# Side-chain replacements in a minibinder against a carboxymuconolactone decarboxylase-like protein

A helical proline near the N terminus of the target, a carboxymuconolactone decarboxylase-like domain-containing protein, offers a small nonpolar ring around which a 72-residue minibinder gathers the side chains of its first helix.

Target sequence: MMEKRVDYGLVSPNGIRSLRDLETYLHGSNLEPALLELVKLRASILNGCAFCIDMHSKEARARGEMEQRLYALAAWREAPFFSERESAALAWTDAITRIDEGVSDALYENVRRYFEEKELVDLTLAVVAINAWNRLAIAFRTPAGSYRPDLDR

Starting binder: NGGRPLTPAERRHLDELVLYFVDLLKDPEVPDDEKRRAARAIVELMSDADFDAFVAKHGERAADRLRRYARQ

A model of the two together, with the target as the first chain:
């Protein structure tokens, strides 16, 4: 079992607070909470972040998400479980996460059919934010499995 | 912390941890484990006088939550 590294929230609390402020903004945005959980889980799967996969699957389930939709995120393009708006967000998530492959005009034109300009920027910020959390958790080896959703939701 | 004076760096770190914890309390989606870890780190650095100052600045409710999370 690989040893946990630095506890980054305790070591650099002001730095981590800056990232948490972005989450607070997104939580108050017009984007649906259920959509944000799908985005977060999909990015976490792509990046291989076990801690984030555990956390966001539990969060989504606590909000009433169907487990079969969560299982299908690994192959969402082949699954009939996602709306056109959800599919556009997932395609966008894949492209922003694998940014070195570029973001094509066709992809941009399609996502704009389902997200107005402000929503698209906020969606992009959500993808950026979860990628930052994935990288922190992976780099510092945050253990998966102990996360429990806050029951006061 | 048994009353030992904090270095200036430790004082700055405690101040940062306190603000971090207070922000965590505002967000119901933050996992309790994260709140507990922050609370423990704070209590390990605080003197009794620091705790009294925390109560004065952030209130009894936040102070009760700090103690409760630090015990778990």

All structures and binding outcomes described here are computational predictions, and none has been measured.

The proline is target P13, touched by binder H13, E16, L17 and Y20. Farther along the binder, D23 in helix 1, E29 in the following loop and R37 in helix 2 form salt bridges with target R17, R63 and D7, respectively. Each design is made from the running best, initially the starting binder, and every replacement refers to a binder position.

## L24W

With L24W in place, predicted binding is far weaker than for the running best. The leucine in helix 1 rests against target R20, whereas the tryptophan design cannot be placed reliably on the target. The indole may be too large for this space.

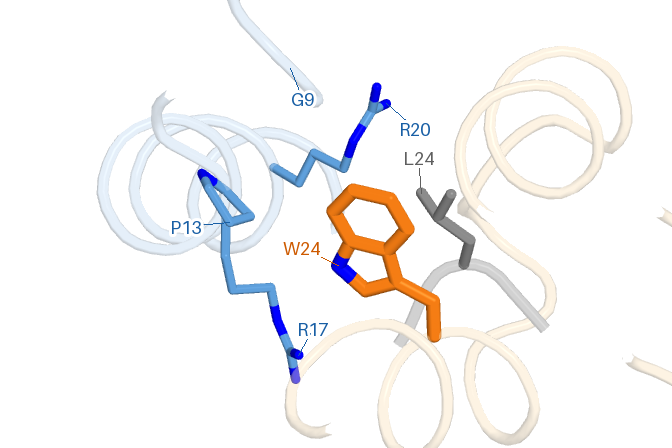
L24W near target P13, R17 and R20, with the old side chain gray, the new one orange and target residues blue. Only one of the repeated predictions is pictured each time, with dashes for its possible hydrogen bonds; the text follows the consensus of the predictions, so the two can differ.

## Y20W+P28G

Under Y20W+P28G, modelled binding suffers badly. Binder Y20 lies against target G9, P13, I16 and R17, while the loop residue P28 only grazes target R153; afterwards, no dependable complex emerges. A larger ring could disturb the packing and glycine could loosen the loop, but their effects cannot be separated.

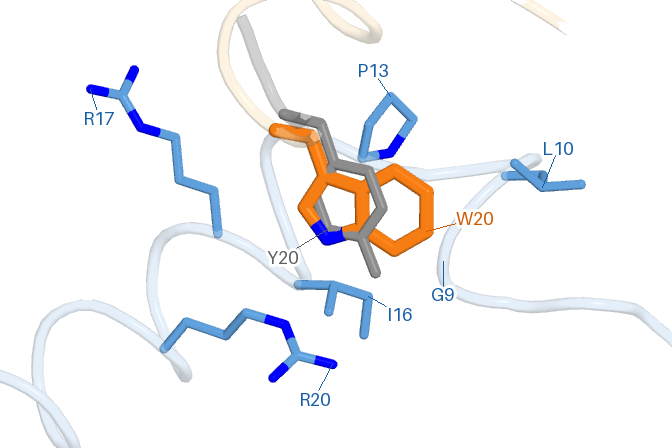
Y20W among target G9, P13, I16 and R17.

## H13E

Against the running best, H13E likely loses heavily on predicted binding. The histidine in helix 1 hydrogen-bonds to the backbone of target L10 and touches target V11 and P13. With glutamate the binding arrangement becomes uncertain, plausibly because a carboxylate neither donates a hydrogen bond nor suits nonpolar neighbours.

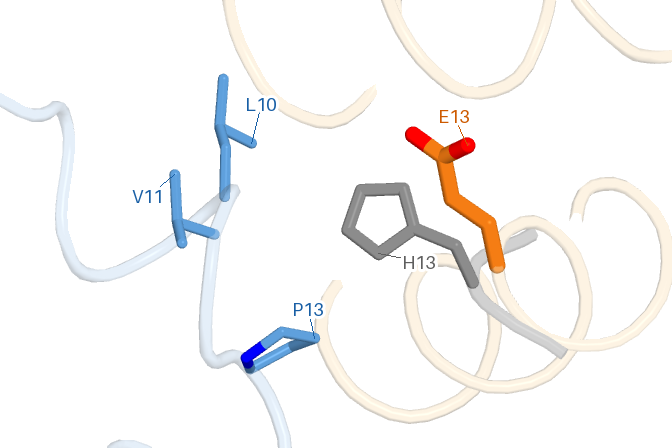
H13E beside target L10, V11 and P13.

## E29Y

The model estimates that E29Y diminishes binding. The loop glutamate hydrogen-bonds to target H27 and pairs with target R63, although it also lies near the target's acidic E37 and E59. Tyrosine yields no convincing placement, suggesting that relief from repulsion does not repay the lost salt bridge.

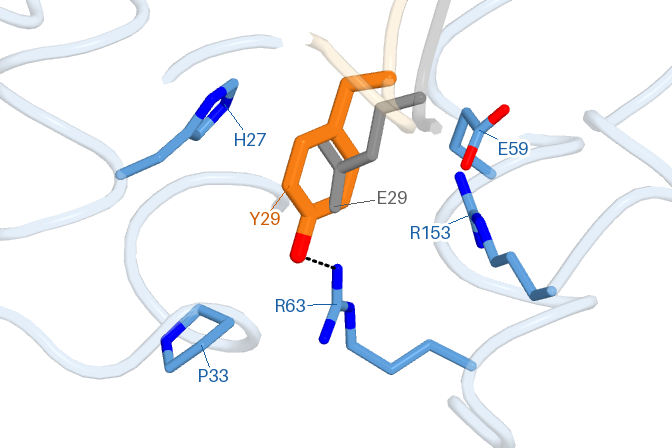
E29Y with target H27, E59 and R63.

## L19F+L24Y

The prediction for L19F+L24Y is probably a large loss in affinity. These helix 1 leucines lean on target R17 and R20, respectively, and the aromatic pair leaves the complex poorly defined. Crowding at binder position 24 would agree with L24W, though L19F may also contribute.

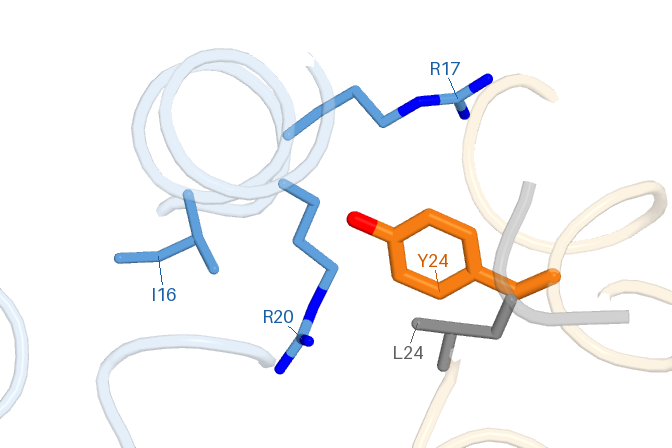
L24Y near target I16, R17 and R20.

## R37N

With R37N in place, computed binding is about the same as for the running best. Arginine pairs with target D7 but sits close to the positive target K4. Asparagine hydrogen-bonds to the same aspartate, and binder D33 gains a hydrogen bond to target S146. Lost attraction may be offset by these bonds and reduced repulsion. The replacement is not kept.

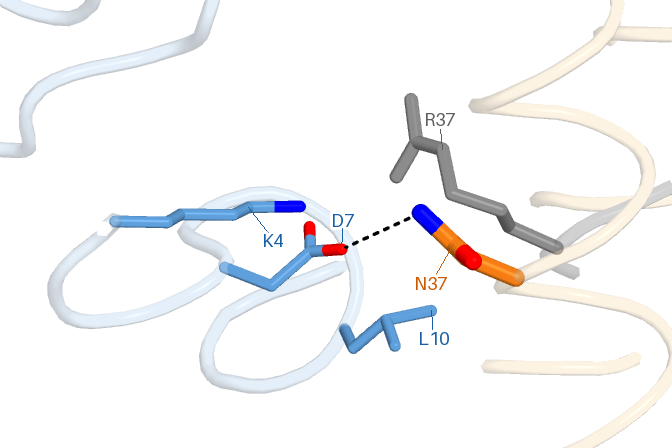
R37N beside target K4, D7 and L10.

## R37E

In the case of R37E, predicted binding suffers. The salt bridge from helix 2 to target D7 is no longer possible, and no trustworthy arrangement is found. Repulsion between the new glutamate and that aspartate is a reasonable explanation.

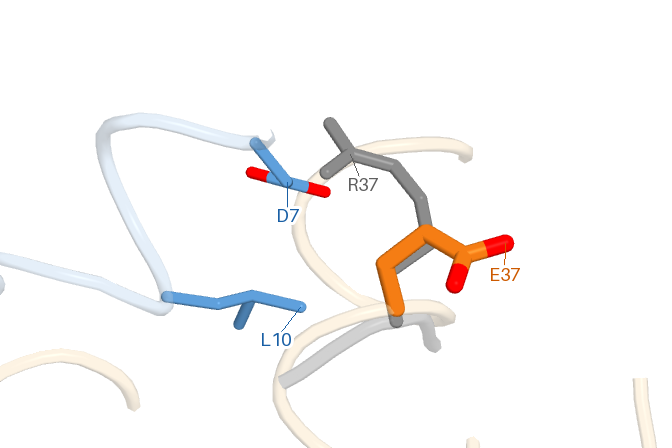
R37E near target D7 and L10.

## D23S+R37K

Against the running best, D23S+R37K likely ties on modelled binding. Serine still touches target R17, giving up both the salt bridge to it and an unfavourable approach to target D21. Lysine preserves the pairing with target D7 and touches target L10, while remaining near target K4. The trades appear to balance, and neither replacement is carried forward.

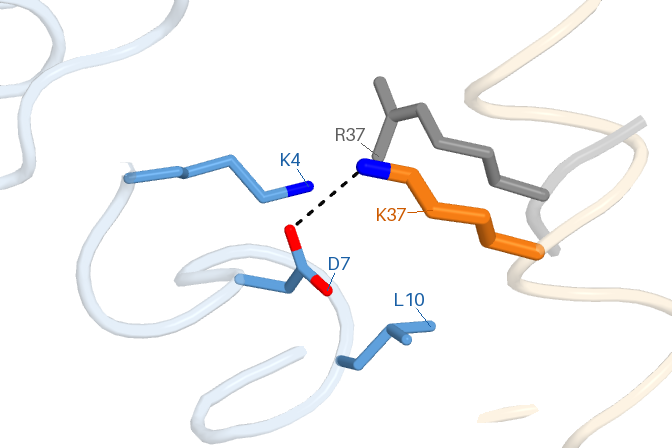
R37K with target K4, D7 and L10.

## D23W

The model estimates that D23W greatly diminishes binding. The aspartate's salt bridge to target R17 is removed, and the binder has no well-defined position. Since serine is tolerated here, at least alongside R37K, tryptophan's bulk is a likelier cause than the missing charge.

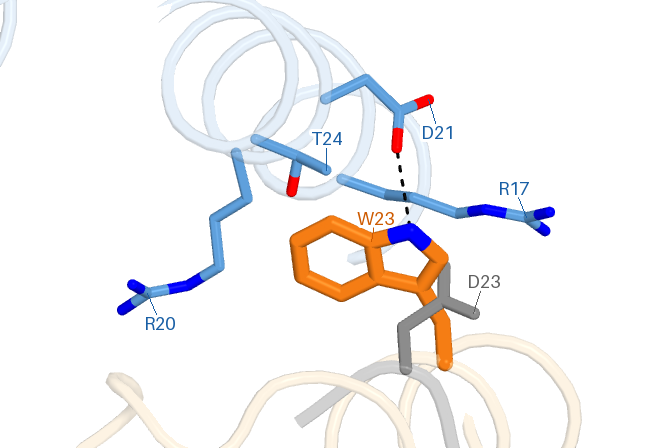
D23W among target R17, R20, D21 and T24.

## R37Q

For R37Q, the expected result is a loss in affinity. Glutamine cannot reproduce the salt bridge to target D7, and its own contacts remain unresolved. Neutrality alone does not explain this, because asparagine is tolerated; side-chain length and hydrogen-bond geometry may matter.

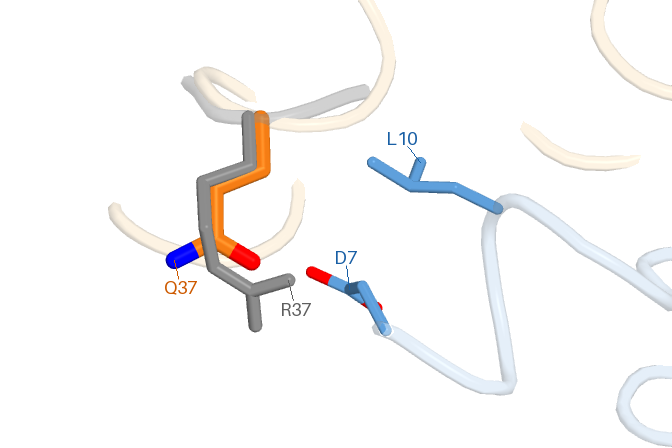
R37Q beside target D7 and L10.

## Y20E

With Y20E in place, predicted binding is far weaker than for the running best, still the starting binder. The ring that covers target G9, P13, I16 and R17 is gone, and no reliable complex results. Together with Y20W+P28G, this suggests a surface suited to an aromatic group of tyrosine's size, despite the nearby arginines.

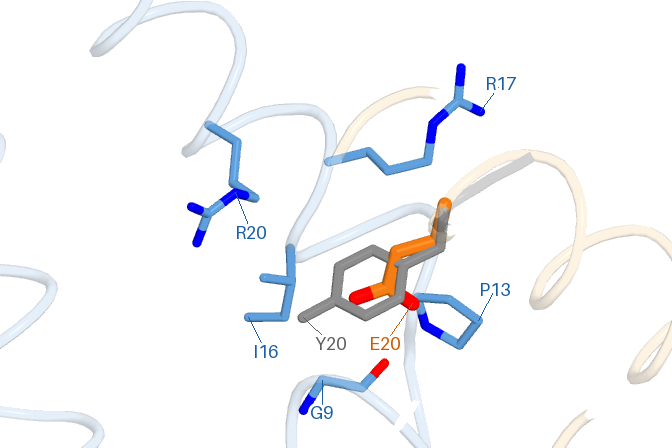
Y20E laid onto the earlier design's pose, with target G9, P13, I16, R17 and R20.

## D32H

With D32H, modelled binding improves, and this design becomes the running best. The aspartate at the start of helix 2 has no persistent partner, whereas histidine lies against target D150. Binder K35 also reaches that residue, and binder R65 and R68 engage target D152 through a hydrogen bond to its backbone and a salt bridge, respectively. Removing a negative charge plausibly lets the target's acidic C-terminal tail settle against the binder.

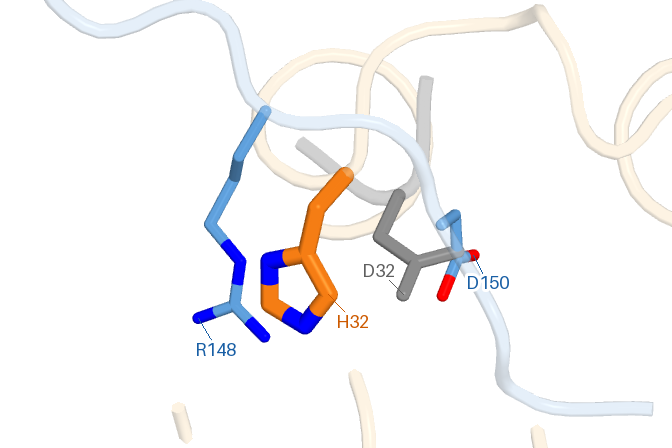
D32H near target R148 and D150.

## E29W

Against the new running best, E29W likely loses on predicted binding. The glutamate pairs with target R63 and now makes a backbone hydrogen bond to target Y147. Tryptophan has neither interaction, instead hydrogen-bonding to target H27 and resting on target H27 and R63. Binder E16 loses its packing on target P13, binder R65 loses its bond to target D152, and binder Y69 shifts its hydrogen bond from target D150 to D152. The ring seems to be accommodated at a cost elsewhere.

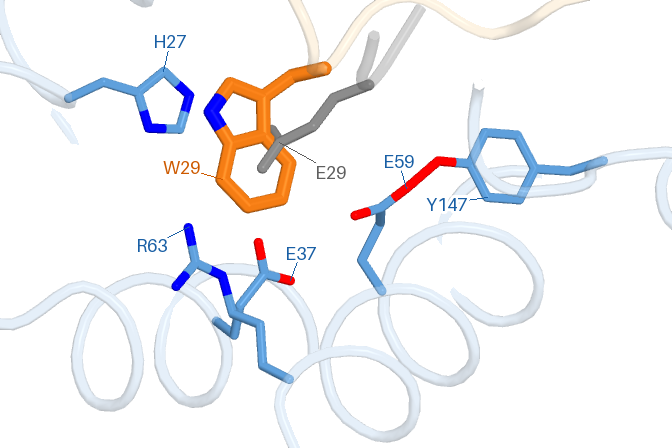
E29W with target H27, E37, E59, R63 and Y147.

## E29W+R68K

The model estimates that E29W+R68K diminishes binding. Tryptophan exchanges the glutamate's interactions for contact with target H27, R63 and R153, while lysine in helix 4 fails to maintain the arginine's salt bridge to target D152. Binder E16, K35 and R65 also lose contacts with target P13, D150 and D152, respectively. A looser hold on the tail may contribute.

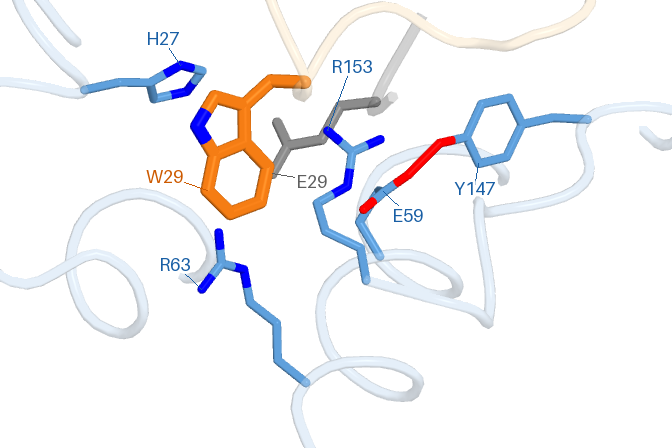
E29W beside target H27, R63 and R153.

## P28R+E29W

The prediction for P28R+E29W is probably a gain in affinity, and both replacements are carried forward. Where proline only brushes target D150, arginine forms a backbone-to-backbone hydrogen bond with it. Tryptophan now lies against target E59, A62, R63 and P149 and retains the backbone bond to target Y147, while binder H32 gains a main-chain bond to target R148.

Proline restricts the backbone and lacks an amide hydrogen, so its removal may let the loop align with the tail and seat the indole. E29W alone is unfavourable and P28R is not tried alone, so the gain belongs to the pair.

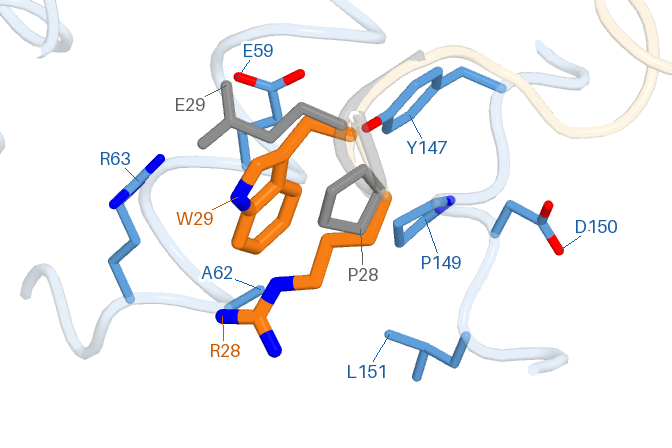
P28R+E29W among target E59, A62, R63, Y147, P149 and D150.

## E34L

With E34L in place, computed binding is stronger than for the running best, and the replacement is kept. Neither glutamate nor leucine at this helix 2 position touches the target consistently, so the contacts do not explain the gain.

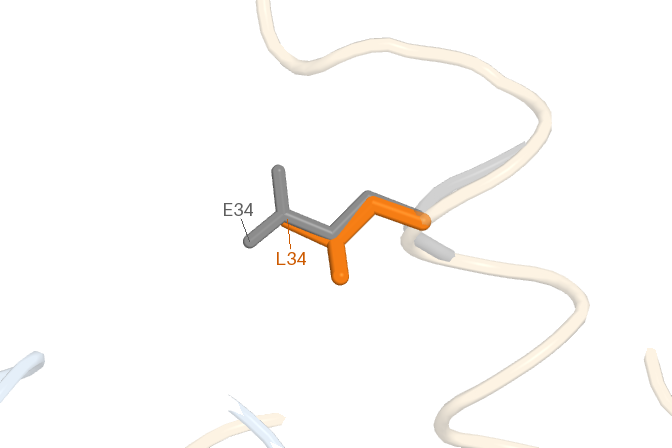
E34L, with no target residue close enough to be drawn.

## W29Y

Under W29Y, predicted binding suffers severely. Tyrosine touches only target R153, abandoning the tryptophan's contacts with target E59, A62, R63, Y147 and P149, and binder H32 loses its hold on target R148. The broader indole appears to anchor this loop in a way the smaller ring cannot.

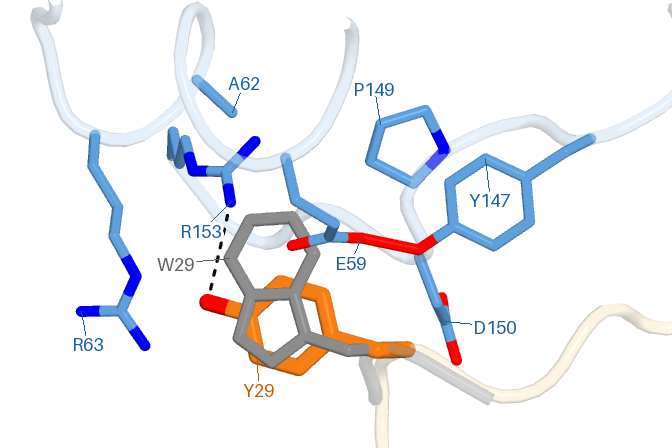
W29Y with target E59, A62, R63, P149 and R153.

## Y69L

Against the running best, Y69L likely wins on modelled binding, and it is retained. The tyrosine in helix 4 hydrogen-bonds to target D150 and touches target D150 and D152, whereas leucine has no lasting target contact. Binder R65 loses its bond to the backbone of target D152, but binder P31 gains contact with target M55. The smaller side chain may let the loop settle better, although the contacts explain this only in part.

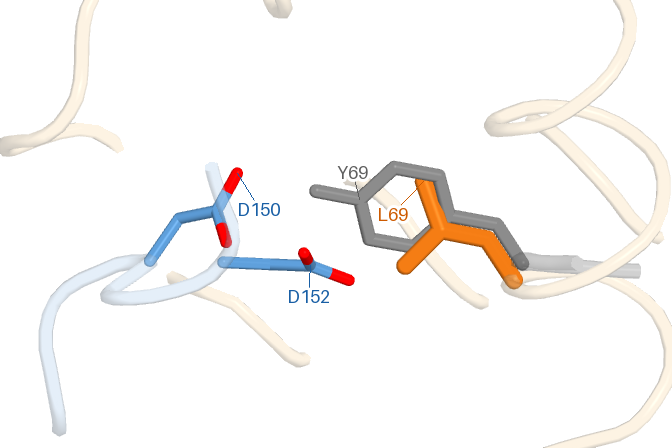
Y69L near target D150 and D152.

## E16Y+R28K

The model estimates that E16Y+R28K sharply diminishes binding. Tyrosine in helix 1 still touches target P13 and N14 but lacks the glutamate's hydrogen bond to the latter. Lysine keeps the backbone bond to target D150 and adds contact with target L151, while binder P31 parts from target M55. These modest changes hardly account for so large a loss, and neither replacement can be singled out.

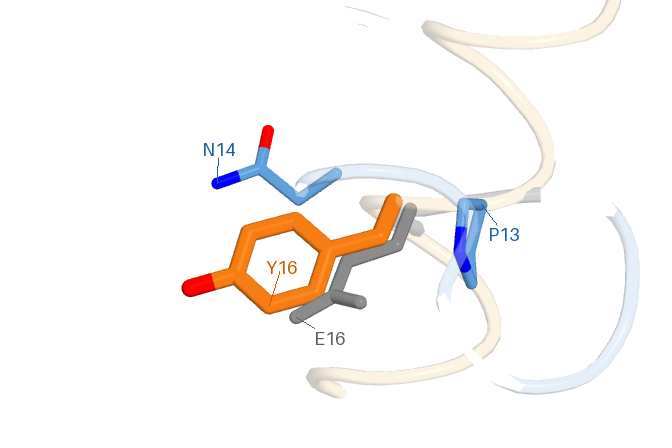
E16Y beside target P13 and N14.

## The resulting design and the target's preferences

The overall best design carries P28R+E29W+D32H+E34L+Y69L. Its interface is confidently modelled, and its predicted binding is far stronger than that of the starting binder.

Final sequence: NGGRPLTPAERRHLDELVLYFVDLLKDRWVPHDLKRRAARAIVELMSDADFDAFVAKHGERAADRLRRLARQ

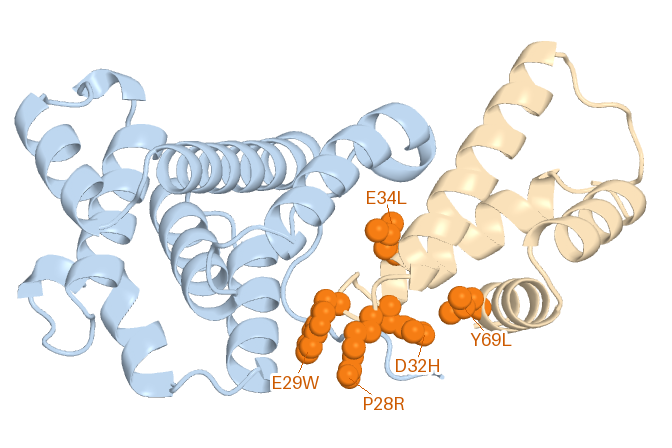
The whole final complex, with the target pale blue, the binder pale orange and side chains that differ from the start as orange spheres.

Around target P13, the predictions favour leaving binder helix 1 intact: histidine at 13, a hydrogen-bonding glutamate at 16, tyrosine at 20 and leucines at 19 and 24, alongside the unvaried L17. Binder position 23 suits a small polar residue, and in the final complex binder D23 and D27 both pair with target R20. Every design that puts a new aromatic residue on this helix, or glutamate at 13 or 20, fares far worse. Opposite target D7, binder position 37 accepts arginine, asparagine or, alongside D23S, lysine, whereas glutamate and glutamine are disfavoured.

The predicted gains lie mostly around the target's C-terminal tail. They favour tryptophan at binder position 29, provided that arginine replaces proline at 28, and histidine rather than aspartate at 32. Binder K35, R65 and R68 complement target D150 and D152, while leucines at binder positions 34 and 69 help without steady target contact. In this region, the choices the predictions discourage are tyrosine at 29, tryptophan directly after proline 28, and an acid at 32 facing the acidic tail.